# Varying an antibody Fv against an Emticicia viral A-type inclusion protein

The target was a protein from Emticicia annotated as a viral A-type inclusion protein, or possibly one domain of it. Its binding site was a helical surface combining methionines and aromatic residues with acidic side chains.

Target sequence: MKALLYILLAVITFSCANKYAEEAAKLKTETFKLHDEIMPVSMELETYRNKVMKKAETMDSTAKNQALEISKQLDQAYTDMEAWMPKLGDAADMKDGQEKVTALTELKAEGNKLKQKTIDARKKAEDFLK

Starting Fv: VH: QVQLQESGPGLVKPSETLSLTCTVSGFTLDLLMIHWVRQAPGKGLEWLGVIVSDGLTRYNTPFTSRLTISVDTSKNQFSLKLSSVTAADTAVYYCARSLFGVFDHWGQGTLVTVSS VL: EIVLTQSPDFQSVTPKEKVTITCRASQSVGKRLHWYQQKPDQSPKLLIKHASKLESGIPSRFSGSGSGTDFTLTINSLEAEDAATYYCQQTTNFRSTFGQGTKLEIK

In silico complex, binder last:
Amino acid sequence: MKALLYILLAVITFSCANKYAEEAAKLKTETFKLHDEIMPVSMELETYRNKVMKKAETMDSTAKNQALEISKQLDQAYTDMEAWMPKLGDAADMKDGQEKVTALTELKAEGNKLKQKTIDARKKAEDFLK
Amino acid sequence: QVQLQESGPGLVKPSETLSLTCTVSGFTLDLLMIHWVRQAPGKGLEWLGVIVSDGLTRYNTPFTSRLTISVDTSKNQFSLKLSSVTAADTAVYYCARSLFGVFDHWGQGTLVTVSS
Amino acid sequence: EIVLTQSPDFQSVTPKEKVTITCRASQSVGKRLHWYQQKPDQSPKLLIKHASKLESGIPSRFSGSGSGTDFTLTINSLEAEDAATYYCQQTTNFRSTFGQGTKLEIK
Repeated sequence: MKALLYILLAVITFSCANKYAEEAAKLKTETFKLHDEIMPVSMELETYRNKVMKKAETMDSTAKNQALEISKQLDQAYTDMEAWMPKLGDAADMKDGQEKVTALTELKAEGNKLKQKTIDARKKAEDFLK
Repeated sequence: QVQLQESGPGLVKPSETLSLTCTVSGFTLDLLMIHWVRQAPGKGLEWLGVIVSDGLTRYNTPFTSRLTISVDTSKNQFSLKLSSVTAADTAVYYCARSLFGVFDHWGQGTLVTVSS
Repeated sequence: EIVLTQSPDFQSVTPKEKVTITCRASQSVGKRLHWYQQKPDQSPKLLIKHASKLESGIPSRFSGSGSGTDFTLTINSLEAEDAATYYCQQTTNFRSTFGQGTKLEIK
């Protein structure tokens, strides 16, 4: 009776650990793919800012203010990417378990918002440069 | 496991073009960031530039006129070309993979000597 | 360009002693500062990432601290195998620079 209970308890805890490991691996794959989608855009944001600010040099004060706002959004998207990447690396290095799954779930949600912010900032810059 | 291997000629004549290849294997990501770093004999590390496997590059400012970094994704090969070399370009050349801003894997390096 | 200045340039140390190496950045790099060990005729080896995170497989006697412009690498009880050159590195705006290096030798 005691030995069978210990074996059953060990099987249950092993099964739960396997599920957390499987879910963490899936989240890691999805979030790394999200990183790969954002990275090329994030790397270009400085170039967009420089072009926007250069074009605005010859425009009226309303357009100069628009350029400053677009530049701020480009800088914020870059800053958010720089903050996100180390957190993703740290979470990916965590031991398997519920805490790792929770961390990666939150970072995936943060990454989706970052992707949208980054693409939106690029689009505003592109529209300004037309 | 990620592995990087530099290759190319060990001797280049002054005024010619230095050409190196970095072959990368063992990665599971669709997107790679590969950096080139050099180290002159007895000197420190000098970052040259980076390429993303989709072709986007960034170069260290002193090198922008002489440096070209490129990629052949079908062969997982990243190339460095440095034109108009002098003795000051004699160095060990490394390629390194970065992930999340950190250079976590380095090749073994290859010595290039610029000599007439 | 962000310049990283290490101190000291060279230090001769006795085994089991504590060693401290500093790195000062010419402008803030946040926590985007990393430490490498390089032995003669070898590639750099990552020790500390993001100022204070120990890389997997690196002995716990290594630690890093700092943020912004002032950073420290500490070797708490030096081993003979720690004789090497140490570099700090910053990674900002998808660019990078290295400190000039700190050479440690064993007495």

Numbering runs sequentially along each chain, and binder residues are marked VH or VL. All structures and binding effects here were computed, and only experiments could confirm them.

## Trial 1: VL K53Q

VL K53Q was predicted to weaken the interaction. In CDR-L2, the lysine had packed against target D90 and formed a salt bridge with it, whereas glutamine offered only a hydrogen bond. VH L56 also lost contact with target E44. A neutral amide was probably a poor substitute for the charge pair.

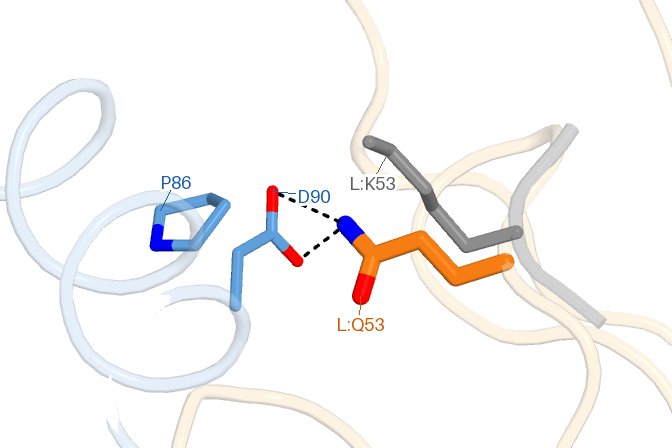
VL K53Q near target P86 and D90, with the old side chain gray, the new one orange and target residues blue. Only one of the repeated predictions is pictured each time, with dashes for its possible hydrogen bonds; the text follows the consensus of the predictions, so the two can differ.

## Trial 2: VH M33R/VL F94I

In simulations, the VH M33R/VL F94I variant bound far less favorably than the parent. VH M33 had rested on target M39, and VL F94 on target M39, S42, M43 and Y78. The variant could not be placed reliably, so its contacts were unknown. Either adding a charge or removing a ring could have disrupted this largely nonpolar patch.

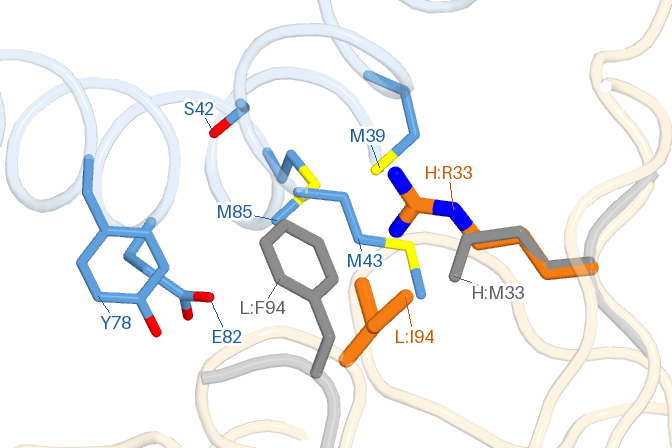
VH M33R/VL F94I laid onto the parent's pose, with target M39, S42, M43 and Y78.

## Trial 3: VH V52I

According to the model, VH V52I likely enhanced binding. The CDR-H2 valine had touched only target M43, while isoleucine also reached P40. Nearby, VH R58 gained a hydrogen bond to target T47. The extra carbon probably filled nonpolar space while preserving the branched shape. This variant became the parent.

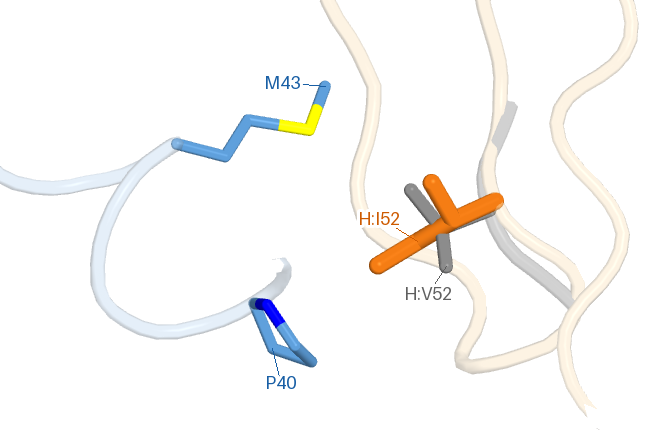
VH V52I beside target P40 and M43.

## Trial 4: VH L29D

For VH L29D, the model expected binding to fall sharply. The CDR-H1 leucine had lain against target F32, but aspartate formed a salt bridge with target K33 instead. The pose shifted, and although VH L99 picked up target F32, VH L31 lost its hold on target D36 and M39. The new charge pair apparently could not repay that rearrangement.

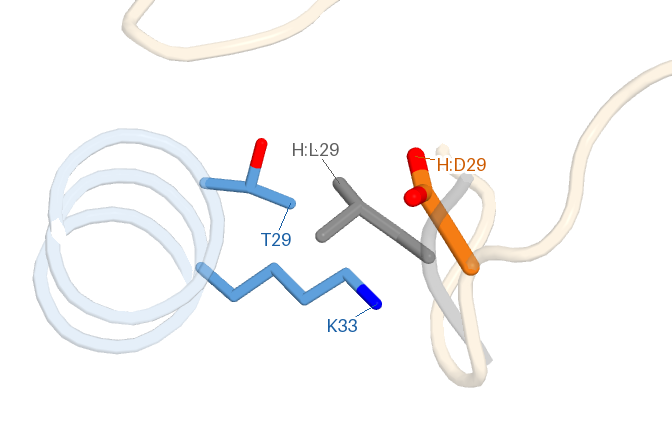
VH L29D near target T29 and K33, with the parent laid onto the new pose.

## Trial 5: VH L31Y/VL H50I

The prediction for VH L31Y/VL H50I was a much weaker interaction. In CDR-H1, tyrosine still touched target D36 but lost leucine's backbone hydrogen bond to it and the packing against target M39. VL I50 met target P86, as histidine had. The pose shifted, and other VH contacts with target F32, E44 and T47 disappeared. Tyrosine may have been too bulky, though neither mutation was tested alone.

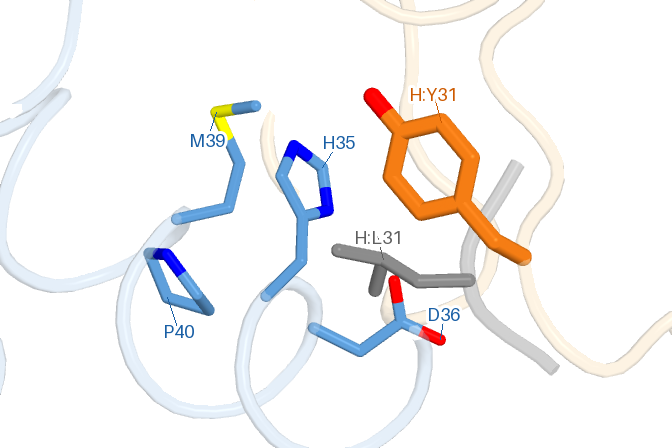
VH L31Y with target H35, D36, M39 and P40.

## Trial 6: VH F100W/VL R32N

The modelled VH F100W/VL R32N variant bound less favorably than the parent. In CDR-H3, phenylalanine had nestled among target F32, H35, M85, L88 and G89, and tryptophan kept all but M85. In CDR-L1, asparagine replaced arginine's salt bridge to target E82 with a hydrogen bond. Poorer ring fit, the missing charge or both could have been responsible.

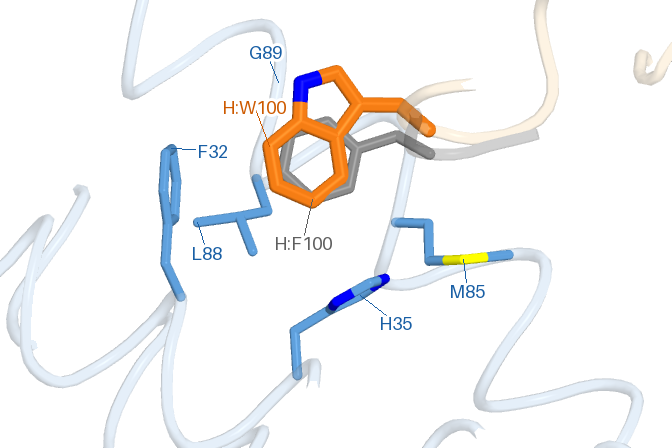
VH F100W among target F32, H35, M85, L88 and G89.

## Trial 7: VH R58K

By the model's estimate, VH R58K likely improved binding. Both CDR-H2 residues packed against target M43 and hydrogen-bonded to its backbone. The parent's arginine also bonded to target T47, whereas lysine formed a salt bridge with target E46. Arginine had made that bridge in the starting design, so lysine may simply have positioned the same charge better here. The mutation was carried forward.

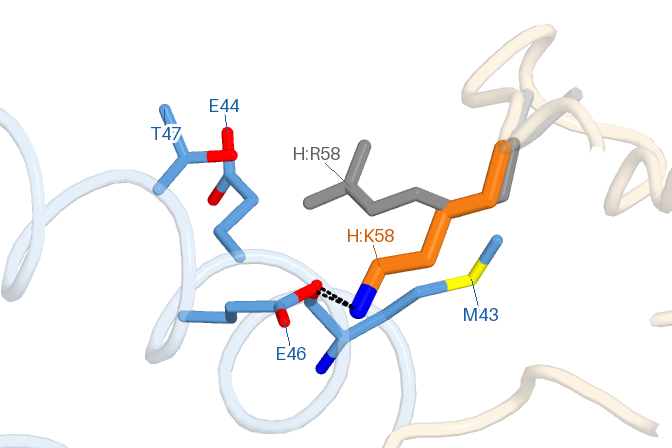
VH R58K with target M43, E44, E46 and T47.

## Trial 8: VH F100T/VL F94N

Binding was expected to drop steeply with VH F100T/VL F94N. Threonine retained target F32 and M85 but lost H35, L88 and G89. In CDR-L3, asparagine kept target M43 alone, giving up M39, S42 and Y78. Replacing both rings with small polar groups probably left too much nonpolar surface uncovered.

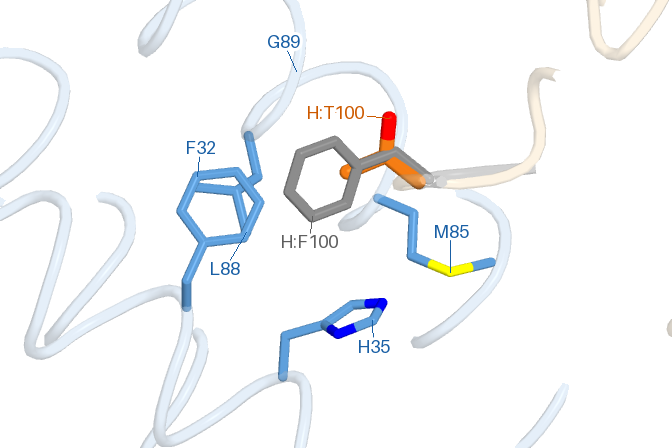
VH F100T with target F32, H35, M85, L88 and G89.

## Trial 9: VH K58M/VL F94R

VH K58M/VL F94R weakened the predicted interaction. Methionine only grazed target M43 and E46, lacking lysine's hydrogen bond and salt bridge. VL R94 preserved packing with target M39, M43 and Y78, adding a hydrogen bond to S42 and a salt bridge to E82. Those additions apparently did not offset losing the lysine and the ring, whose separate costs were unresolved.

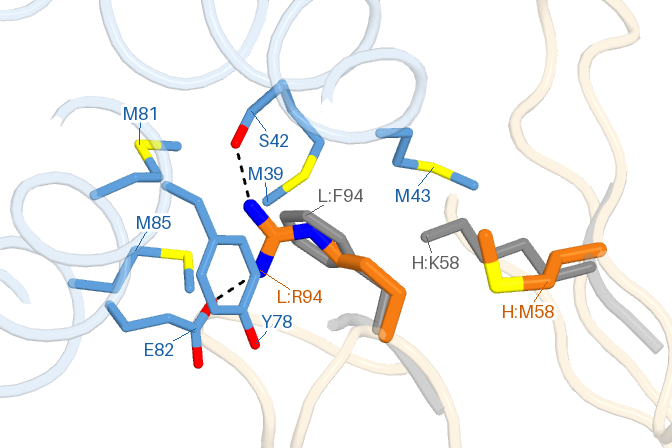
VH K58M/VL F94R with target M39, S42, M43, Y78 and E82.

## Trial 10: VL T92S/N93D

In the simulated complex, VL T92S/N93D bound much less favorably than the parent. VL position 92 stayed peripheral, brushing target Y78 before and M85 afterward. VL N93 had packed against target E46 and Y78, with a backbone hydrogen bond to the latter, but aspartate found no lasting partner. The pose shifted, and VH K58 lost its bond to the target M43 backbone. Repulsion between aspartate and target E46 was a plausible cause, though not an isolated one.

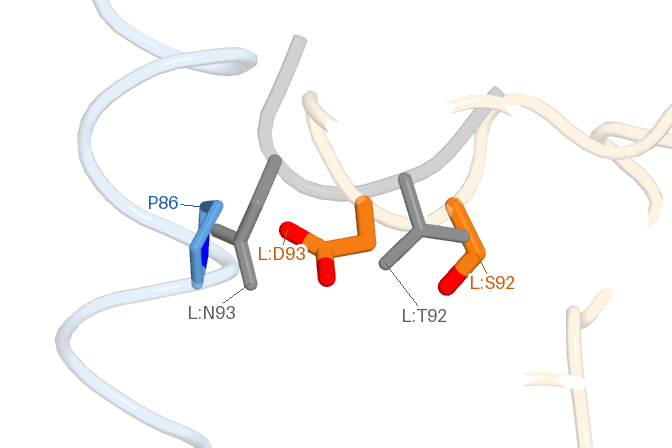
VL T92S/N93D with target P86, the parent laid onto the new pose.

## Trial 11: VH L29S/F103I

The model indicated that VH L29S/F103I likely enhanced binding. In this parent, VH L29 had no persistent target contact, and serine only brushed target D36. Neither residue at VH position 103 in CDR-H3 engaged the target steadily. The contacts did not explain the gain or show which mutation mattered. Both were carried forward.

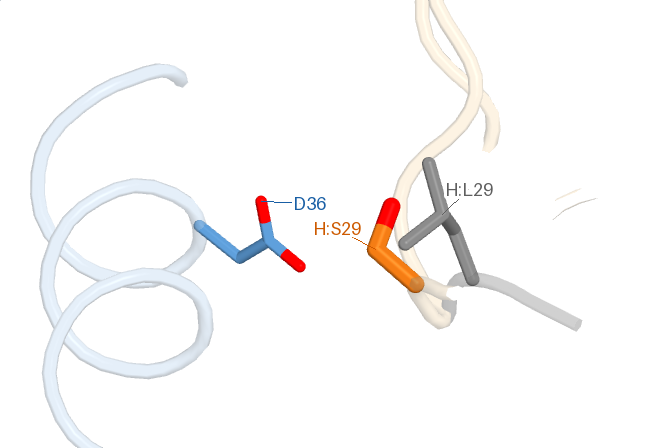
VH L29S near target D36.

## Trial 12: VL F94V

For VL F94V, the model expected binding to fall. Valine held on to target M43 and Y78 but no longer reached M39 or S42. New backbone hydrogen bonds to target Y78 and E82, and a salt bridge from VL R32 to target E82, did not compensate. As a lone mutation, this gave the clearest evidence that the ring's broad packing mattered.

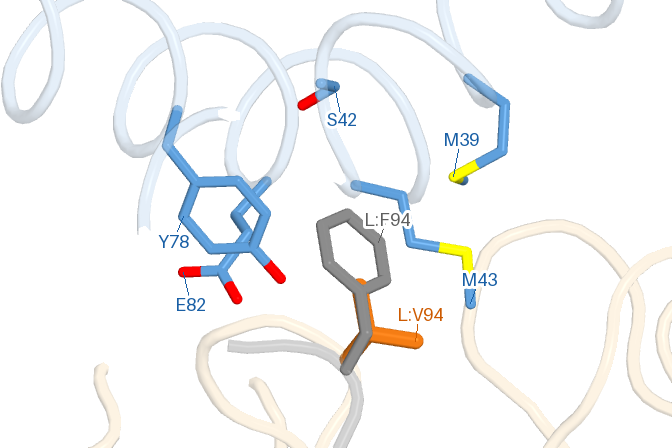
VL F94V with target M39, S42, M43, Y78 and E82.

## Trial 13: VH D30N/L31R

VH D30N/L31R was predicted to weaken the interaction greatly. Asparagine lost aspartate's faint contact with target D36. Leucine had packed against target D36 and M39, but arginine formed a salt bridge with target E82 in a different pose. The new charge may have favored an arrangement that fitted less well overall, although the two effects were not separated.

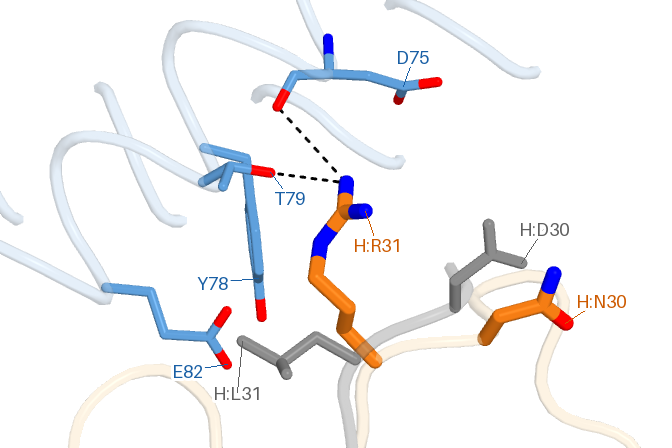
VH D30N/L31R near target D75, Y78, T79 and E82, with the parent laid onto the new pose.

## Trial 14: VH L31H

In simulations, VH L31H bound about as favorably as the parent. Histidine kept leucine's contact with target D36, while both it and VH M33 lost target M39. The contacts did not show why this cost so little, but the position evidently had some tolerance. The parent kept leucine.

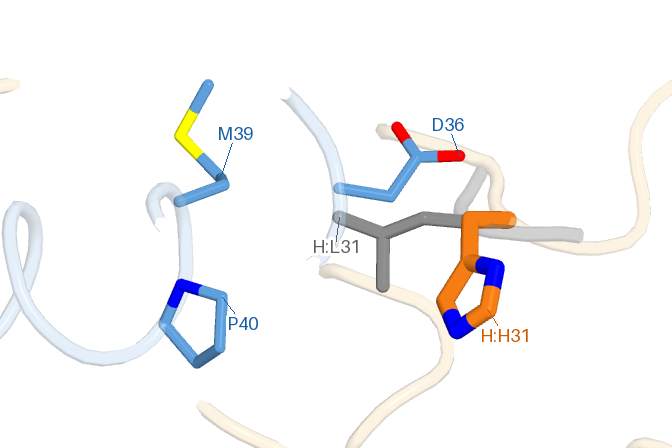
VH L31H with target D36, M39 and P40.

## Trial 15: VH M33W/VL F94N

Judging from the model, VH M33W/VL F94N likely diminished binding severely. Tryptophan kept methionine's contact with target M39 and added H35. Asparagine, however, retained only target M39 from the phenylalanine's patch, and neighboring VL N93 stopped packing against target E46 and Y78. Extra bulk in CDR-H1 apparently could not replace the CDR-L3 ring, and may have carried its own cost.

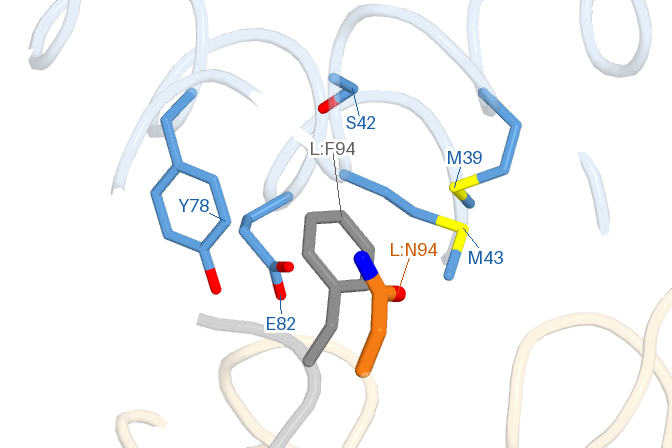
VL F94N with target M39, S42, M43, Y78 and E82.

## Trial 16: VH D54N

With VH D54N, binding was expected to hold roughly steady. Aspartate and asparagine both merely skimmed target P40, suggesting that charge mattered little at this edge of CDR-H2. The mutation was not kept.

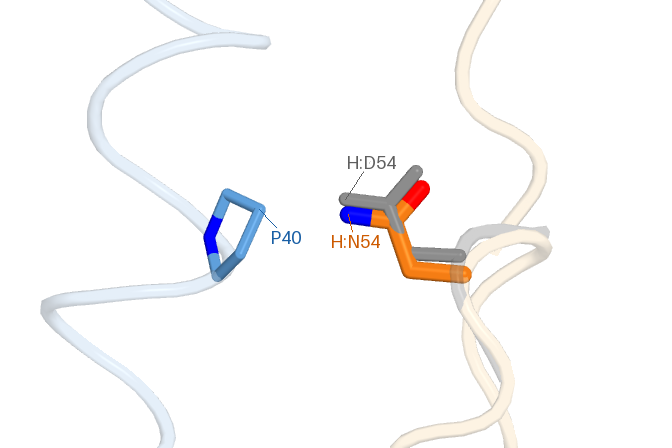
VH D54N beside target P40.

## Trial 17: VH D30S

VH D30S left the predicted interaction essentially unchanged. Serine formed a hydrogen bond with target D36, which aspartate had scarcely reached. Such a peripheral bond may have done little more than replace one to water. The parent was retained.

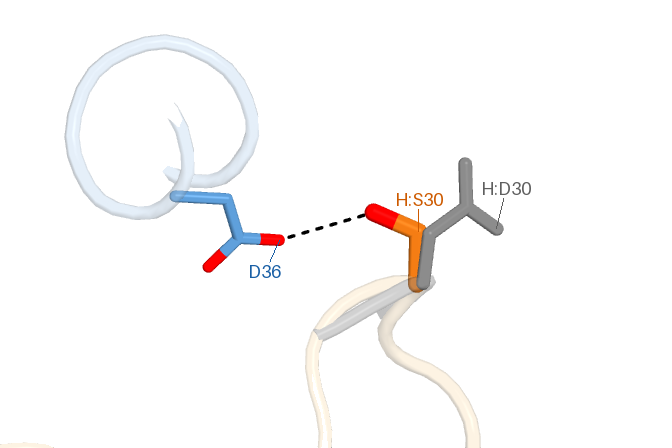
VH D30S beside target D36.

## The resulting design

The best design carried VH L29S/V52I/R58K/F103I with an unchanged VL. It was predicted to bind far better than the start, and its interface was modelled with confidence.

Final Fv: VH: QVQLQESGPGLVKPSETLSLTCTVSGFTSDLLMIHWVRQAPGKGLEWLGVIISDGLTKYNTPFTSRLTISVDTSKNQFSLKLSSVTAADTAVYYCARSLFGVIDHWGQGTLVTVSS VL: EIVLTQSPDFQSVTPKEKVTITCRASQSVGKRLHWYQQKPDQSPKLLIKHASKLESGIPSRFSGSGSGTDFTLTINSLEAEDAATYYCQQTTNFRSTFGQGTKLEIK

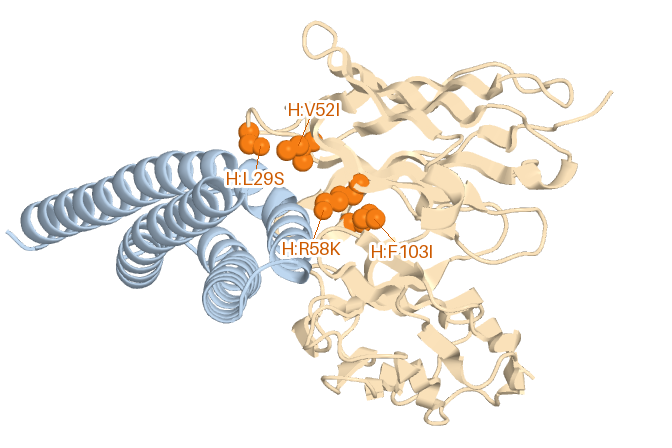
The whole final complex, with the target pale blue, the binder pale orange and side chains that differ from the start as orange spheres.

## What this target wants from a binder

The predictions favored phenylalanine at two central positions: VL 94, against target M39, S42, M43 and Y78, and VH 100, among target F32, H35, M85, L88 and G89. The evidence was firmer for VL 94, since VH 100 changed only in pairs. Around them lay medium-sized nonpolar side chains, with VH I52 and L56 covering target P40 and M43, and VH L31 and M33 meeting target M39.

At the acidic residues, the predictions favored positive partners: VH K58 and VL R95 for target E46, VL K53 for target D90, and possibly VL R32 for target E82. Neutral VL N93 appeared to suit target E46 and Y78, while VH S29 and I103 were favored as a pair for unexplained reasons.

The predictions argued against replacing either central ring, neutralizing those lysines, or placing aspartate at VH 29. Paired mutations also cast doubt on aspartate at VL 93, tyrosine or arginine at VH 31, and arginine or tryptophan at VH 33. A new salt bridge was favored only when the existing packing and pose survived.